Scientist: A phenylalanine juts from a helix of our target, a zinc ribbon domain-containing protein, and side chains of a 72-residue minibinder gather around its ring.

The target sequence is: MNKYEEAFNVIETILHLMCGEEREDNYKPSHDEMVNSMEDFKELVERSTPQKLLYNGEYVSFCNCPNCKKVVPIHGNYCPRCSQALDWRVEND

The starting binder is: QAVSKAEVRAEIAAIAAEFGNPGAFKDVVEEFMYVMEMLGKVSSGERRRYYRRGKALSVLMRALMKAQKAQQ

Co-folded model of the target and the binder:
């Protein structure tokens, strides 16, 4: 389970606890778990917003990820290193 | 207290009508964060309404996260 799925599980647990539902295992997230999960969740929102690649011209097929700055050698919807959503389109504005 | 599956399905349909079907992931997440904020503020008499919406949004978010993971 990746860190975003873990963060969502923590937040969902908080939702259930706030509404009076109890878990069989008595799991109650700590304050630190809650804070970290909210930060990860905000990161997920940012990473899911497509960003244009960094490149040295309009015609380059291999560009740098706008988030982690590393080379992205293959067209894909997400950077394989940092999971940033990528917008490969080149438009006239 | 408990929210039925039928109530959750009805709330999902209402959310889809509001945000467009299937709704942008960002919009669903932002609404979920609002629901969590409101659950900390509303009286116990109104809490069930927000809990119902929160459960519907969590179902949608799990589906969207699963779809996003499949694209990686």
């Amino acid at each position: 389970m990746n860190k975003y799925e873990e963060a969502f599980n923590v937040i969902e647990t908080i939702l259930h606890l706030m509404c009076g539902e109890e878990r069989e295992d008595n799991y109650k997230p700590s304050h630190d778990e809650m804070v970290n999960s909210m930060e990860d969740f905000k990161e997920l929102v940012e990473r899911s917003t497509p960003q244009k690649l960094l490149y040295n011209g309009e015609y380059v097929s291999f560009c740098n990820c706008p988030n982690c700055k590393k080379v992205v050698p293959i067209h894909g919807n997400y950077c394989p290193r940092c999971s940033q959503a990528l917008d490969w389109r080149v438009e006239n504005d | 207290q408990a929210v039925s599956k039928a109530e959750v399905r009805a709330e999902i349909a209402a959310i889809a009508a509001e945000f467009g079907n299937p709704g942008a992931f960002k919009d669903v997440v932002e609404e979920f964060m609002y629901v969590m904020e409101m659950l900390g503020k509303v009286s116990s008499g109104e809490r069930r309404r927000y809990y119902r919406r929160g459960k519907a949004l969590s179902v949608l978010m799990r589906a969207l996260m699963k779809a996003q993971k499949a694209q990686q």

How do they fit together?

Colleague: That ring is target F8, part of a hydrophobic surface with I11, L15 and F41. The binder covers it with its second and third helices and forms salt bridges to the target's E5 and E12. All the structures and binding outcomes here come from computation, with no measurement behind them.

Scientist: What does K26L do in the binder's second helix?

Colleague: Predicted binding is reduced. K26 only grazes target V45 and T49, and the mutant has no reliable pose, so the contacts leave the loss unexplained. The starting design is still the current lead.

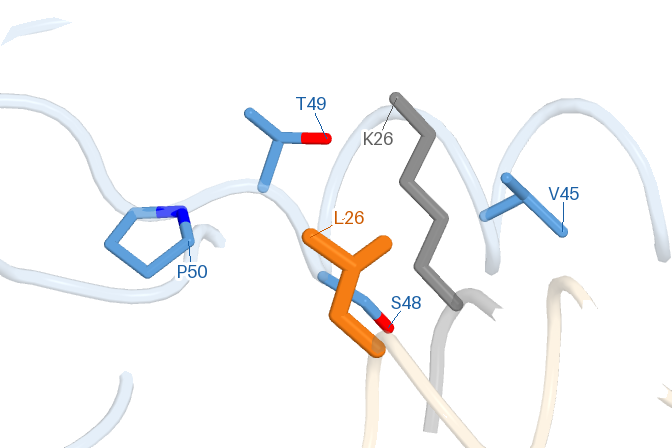
K26L is shown near target V45, S48 and T49, with the old side chain gray, the new one orange and target residues blue. Dashes in these pictures mark polar contacts in a single prediction; only those that persist from model to model count as bonds in the text.

Scientist: And R62N, in the third helix?

Colleague: It ranks about the same. Arginine lies against target F8, hydrogen-bonds to N9 and forms a salt bridge with E12. The shorter, neutral asparagine keeps only F8. Binder K55 also gains target H16, while binder M65 loses Y4. Those polar links seem dispensable here, but without a gain R62 stays.

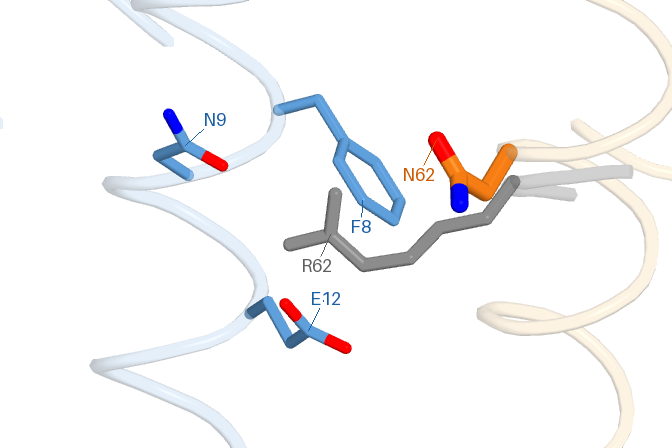
R62N is shown with target F8, N9 and E12.

Scientist: How does L39I fare in the second helix?

Colleague: Predicted binding is essentially unchanged. Either isomer rests on target M18, which suggests that this spot accepts both shapes. A few contacts elsewhere come and go with no net benefit, and leucine is retained.

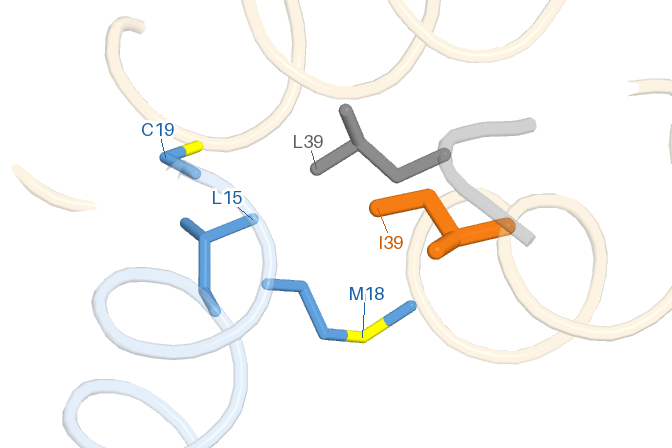
L39I appears beside target L15, M18 and C19.

Scientist: What about M36L, a turn earlier?

Colleague: This mutant also ranks level with the current lead. M36 nestles among target I11, I14 and L15. Leucine might offer similar hydrophobic cover, but its placement is uncertain, and the mutation is not kept.

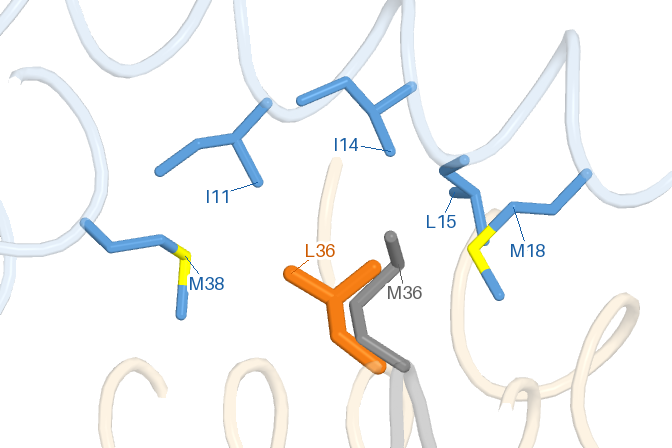
M36L is drawn among target I11, I14, L15, M18 and M38.

Scientist: And Q72M, at the binder's tail?

Colleague: Computed binding holds steady. Q72 is in a loop that just brushes target Y78 and S83, so it may have little to lose. There is no dependable model of where methionine goes.

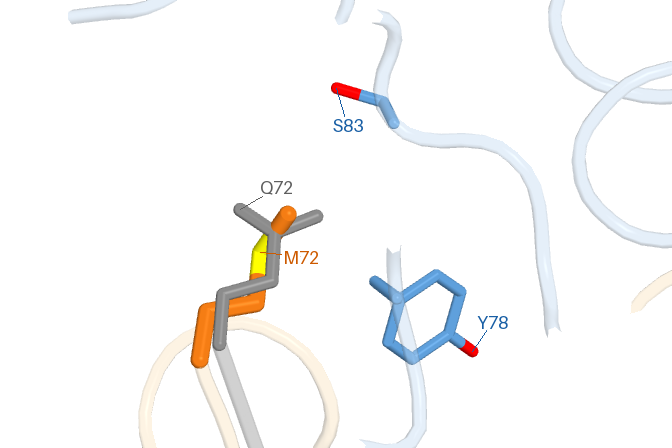
Q72M is shown near target Y78 and S83.

Scientist: What happens with V29G, in the second helix?

Colleague: Computed binding goes up, and this becomes the current lead. Valine sits against target F41 and V45, whereas glycine hardly reaches M38. The binder shifts: its V28 meets target F41, its F32 meets M38, and its K55 forms a salt bridge with E12. Meanwhile, binder F25 leaves target L44 and S48. Glycine usually destabilizes a helix, so the benefit may come from letting the binder settle differently.

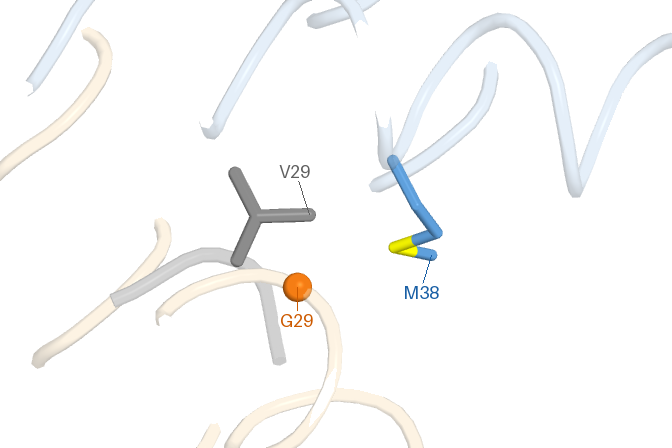
V29G is shown with target M38, the old binder laid onto the new pose.

Scientist: With G29 in place, what does F32I do a turn further along?

Colleague: It is predicted to bind far worse. In the current lead, F32 spans target I11, L15 and M38. The mutant cannot be placed with confidence, but a smaller side chain that branches near the backbone probably cannot fill the ring's space.

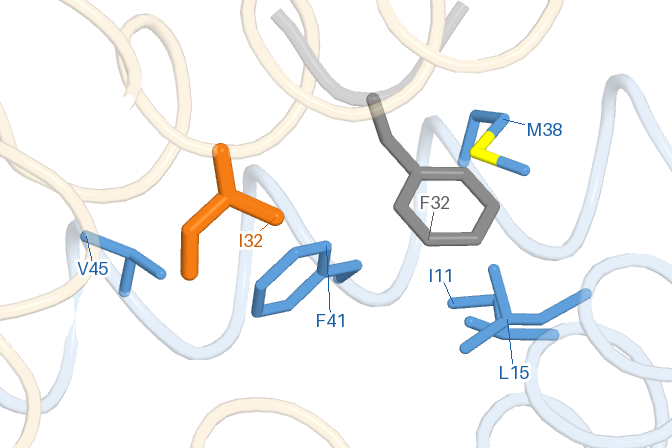
F32I is laid onto the earlier design's pose, with target I11, L15, M38 and F41.

Scientist: How about L64D, in the third helix?

Colleague: That ranks lower. L64 lies along target L44, V45 and S48 in this pose. The mutant's geometry is unresolved, though burying a carboxylate against that mostly nonpolar patch would likely be costly, since it must give up its water.

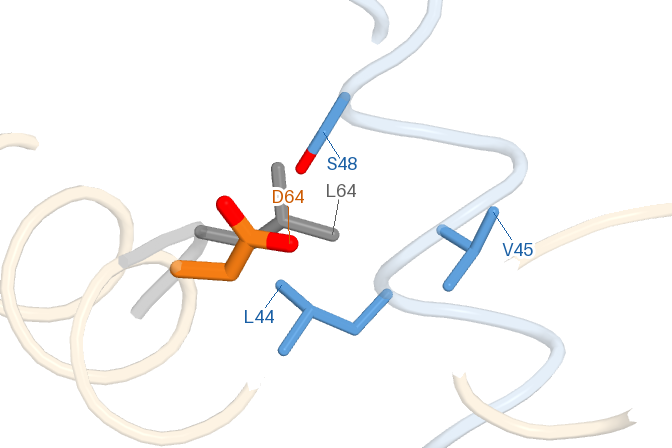
L64D is overlaid on the earlier design's pose beside target L44, V45 and S48.

Scientist: And G54Y, on the same helix?

Colleague: Predicted binding is reduced. G54 makes only glancing contact with target L15. No trustworthy pose emerges for tyrosine, but there may be too little room for its ring.

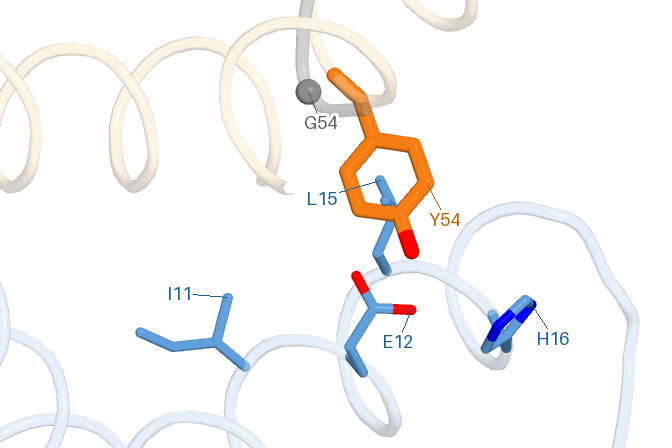
G54Y is laid onto the earlier design's pose, with target I11, E12, L15 and H16.

Scientist: What does R47E do, near the start of that helix?

Colleague: Computed binding goes down. R47 only skims target M18 and C19, and glutamate's position is uncertain. Reversing the charge near an acidic target could be unfavorable, but the contacts do not establish a cause.

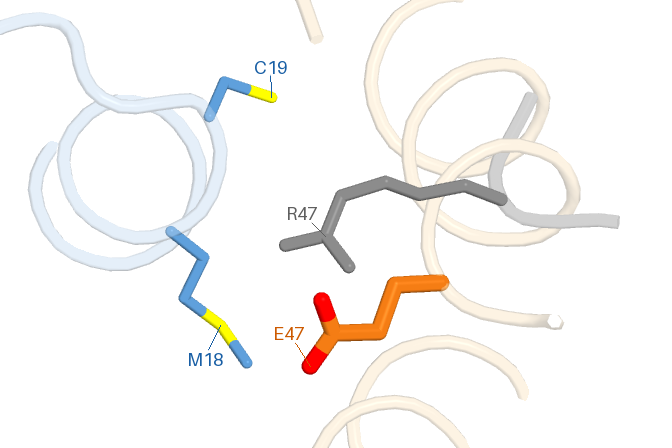
R47E appears with target M18 and C19.

Scientist: And L57W, midway along the third helix?

Colleague: It ranks far worse. L57 presses against target F41. Tryptophan is hydrophobic too, but much bulkier, so crowding is a plausible cause, with no firm pose to confirm it.

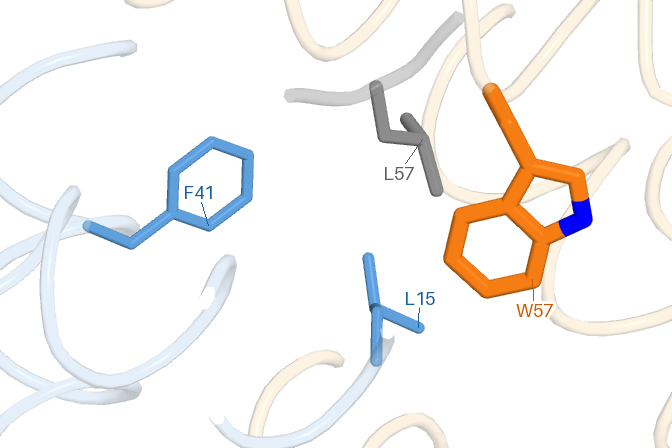
L57W is shown beside target L15 and F41.

Scientist: Back in the second helix, how does V28F do?

Colleague: Its rank is about the same, so V28 stays. Valine touches target F41, while phenylalanine finds no lasting partner. The binder moves, returning its F25 to target L44 and S48 and its F32 to F41, but losing the salt bridge from its K55 to E12. These exchanges may roughly cancel.

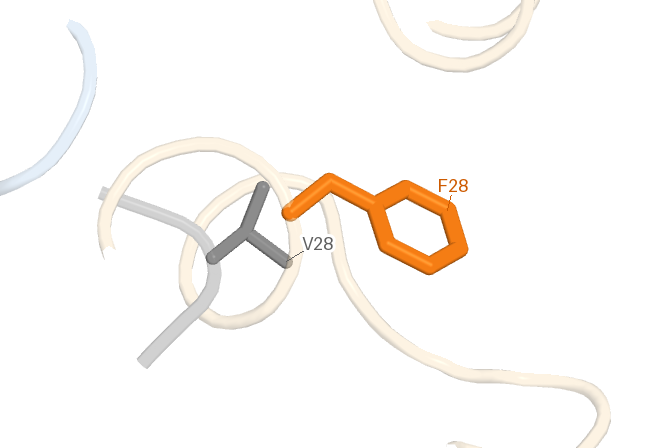
V28F is shown with the old binder laid onto the new pose and no target residue near enough to draw.

Scientist: What about L57S?

Colleague: Predicted binding is greatly reduced. Small, polar serine probably cannot replace leucine against target F41, although the mutant's pose is unclear. With tryptophan also ranking far lower, the position seems to need a hydrophobic side chain of moderate size.

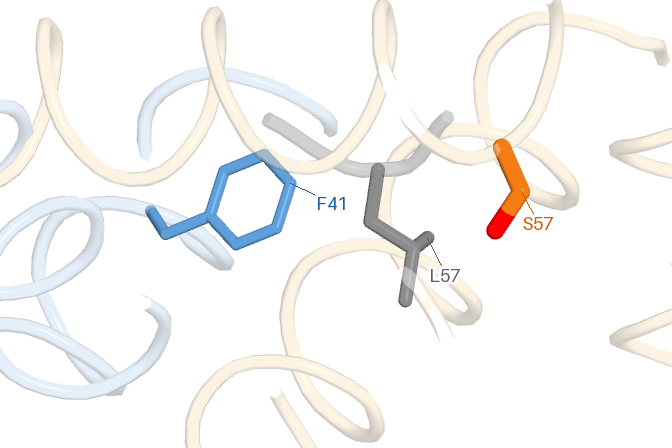
L57S is overlaid on the earlier design's pose next to target F41.

Scientist: And G54M?

Colleague: It is predicted to bind worse, again without a reliable structure. Flexible methionine and aromatic tyrosine both lose to glycine near target L15, which suggests a tight space. Neither tells us how a small side chain would do.

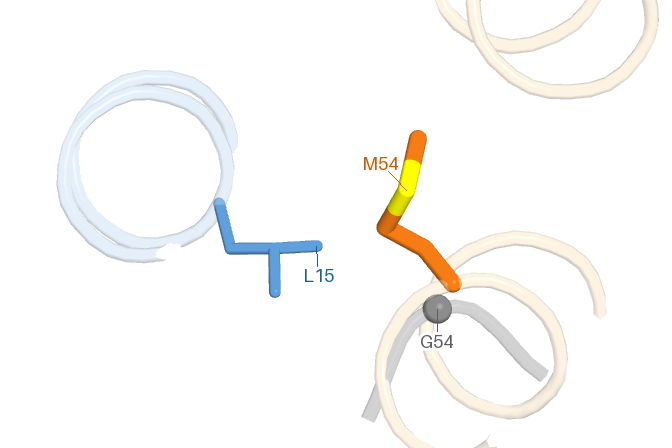
G54M is drawn with target L15.

Scientist: What does F25M do, early in the second helix?

Colleague: Predicted binding is greatly improved, making F25M/V29G the current lead. F25 has no stable hold on the target in the G29 background, whereas methionine lies against target L44 and S48. The pose shifts, bringing binder F32 onto target F8 and F41, and binder M33 onto F41. Binder V28 gives up F41, and K55 loses its salt bridge to target E12.

The V28F mutant also restores contact with L44 and S48 without ranking higher, so merely reaching that patch seems insufficient. Methionine's flexibility may let it fit there while the rest of the helix seats well.

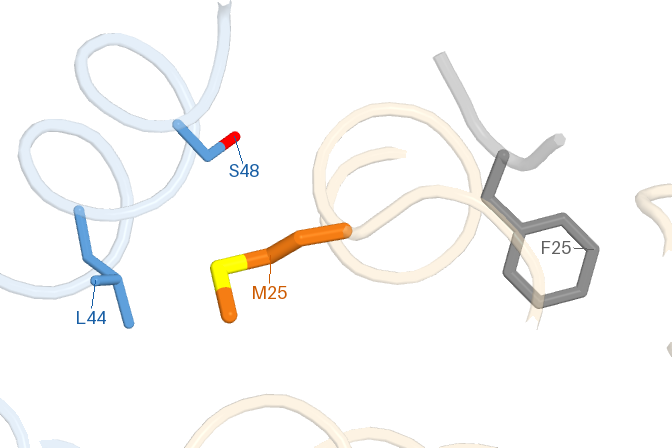
F25M is shown with target L44 and S48, the old binder laid onto the new pose.

Scientist: On that background, how does Y51E fare in the third helix?

Colleague: It ranks higher and joins the current lead. Tyrosine contacts target L15, C19 and E21, with a hydrogen bond to E21, and glutamate keeps only C19. Its neighbors gain, however: binder R47 hydrogen-bonds to the backbone of target M18, binder K55 meets C19, and binder F32 reaches L15. Binder M36 loses target I11, and binder S58 loses its hydrogen bond to E12. Removing the ring may let nearby side chains fit better, so the benefit need not come from the new charge.

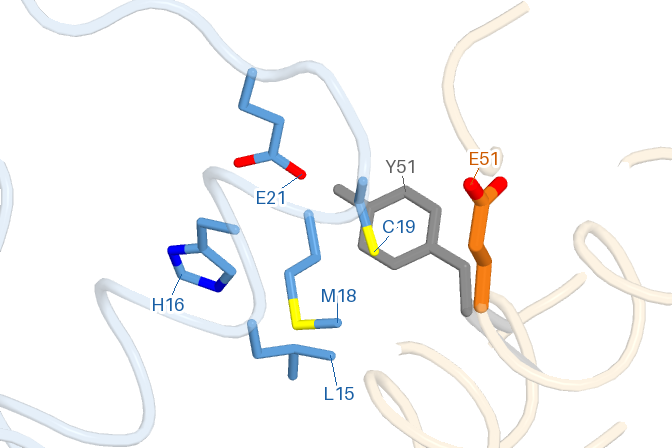
Y51E appears with target L15, M18, C19 and E21.

Scientist: And M33Q, in the second helix?

Colleague: Computed binding hardly moves. M33 stretches across target M38, F41, K42 and V45, while the more polar glutamine retains just F41. Binder Q72 gains a hydrogen bond to target S83, but it is unclear whether that compensates. M33 is kept.

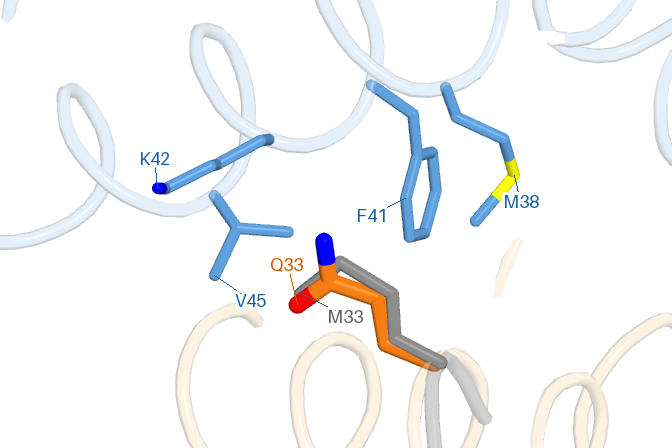
M33Q is shown among target M38, F41, K42 and V45.

Scientist: Which design ranks best overall?

Colleague: F25M/V29G/Y51E. It is predicted to bind far better than the start, and its interface is modelled with confidence.

Its sequence is: QAVSKAEVRAEIAAIAAEFGNPGAMKDVGEEFMYVMEMLGKVSSGERRRYERRGKALSVLMRALMKAQKAQQ

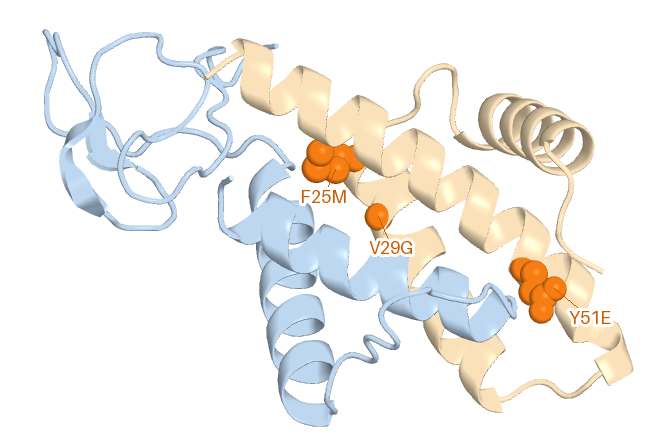
The whole final complex shows the target in pale blue and the binder in pale orange, with side chains that differ from the start as orange spheres.

Scientist: So what does this target want from a binder?

Colleague: The predictions favor closely fitted hydrophobic cover for its helices. At the center, an aromatic binder F32 meets target F8, I11, L15 and F41, with binder M61 and M65 also against F8. A flexible M25 suits target L44 and S48, while binder M36 and L39 extend the cover to I14, L15 and M18.

They also favor glycine over valine at binder position 29, and glutamate over tyrosine at 51, in the backgrounds tried. Around the rim, the binder's basic residues find polar partners: R47 the backbone of target M18, and K55, R62 and K69 the target's E21, E12 and E5, respectively. Not every contact is essential, since binder positions 33, 36, 39 and 62 each tolerate the replacement tried.

On the binder, the predictions argue against isoleucine at 32, bulk at 54, leucine at 26, and an acidic side chain at 47 or 64. They favor keeping leucine at 57 and 64, even though neither is among the final pose's main contacts. At 57 especially, avoid both a large ring and a small polar side chain.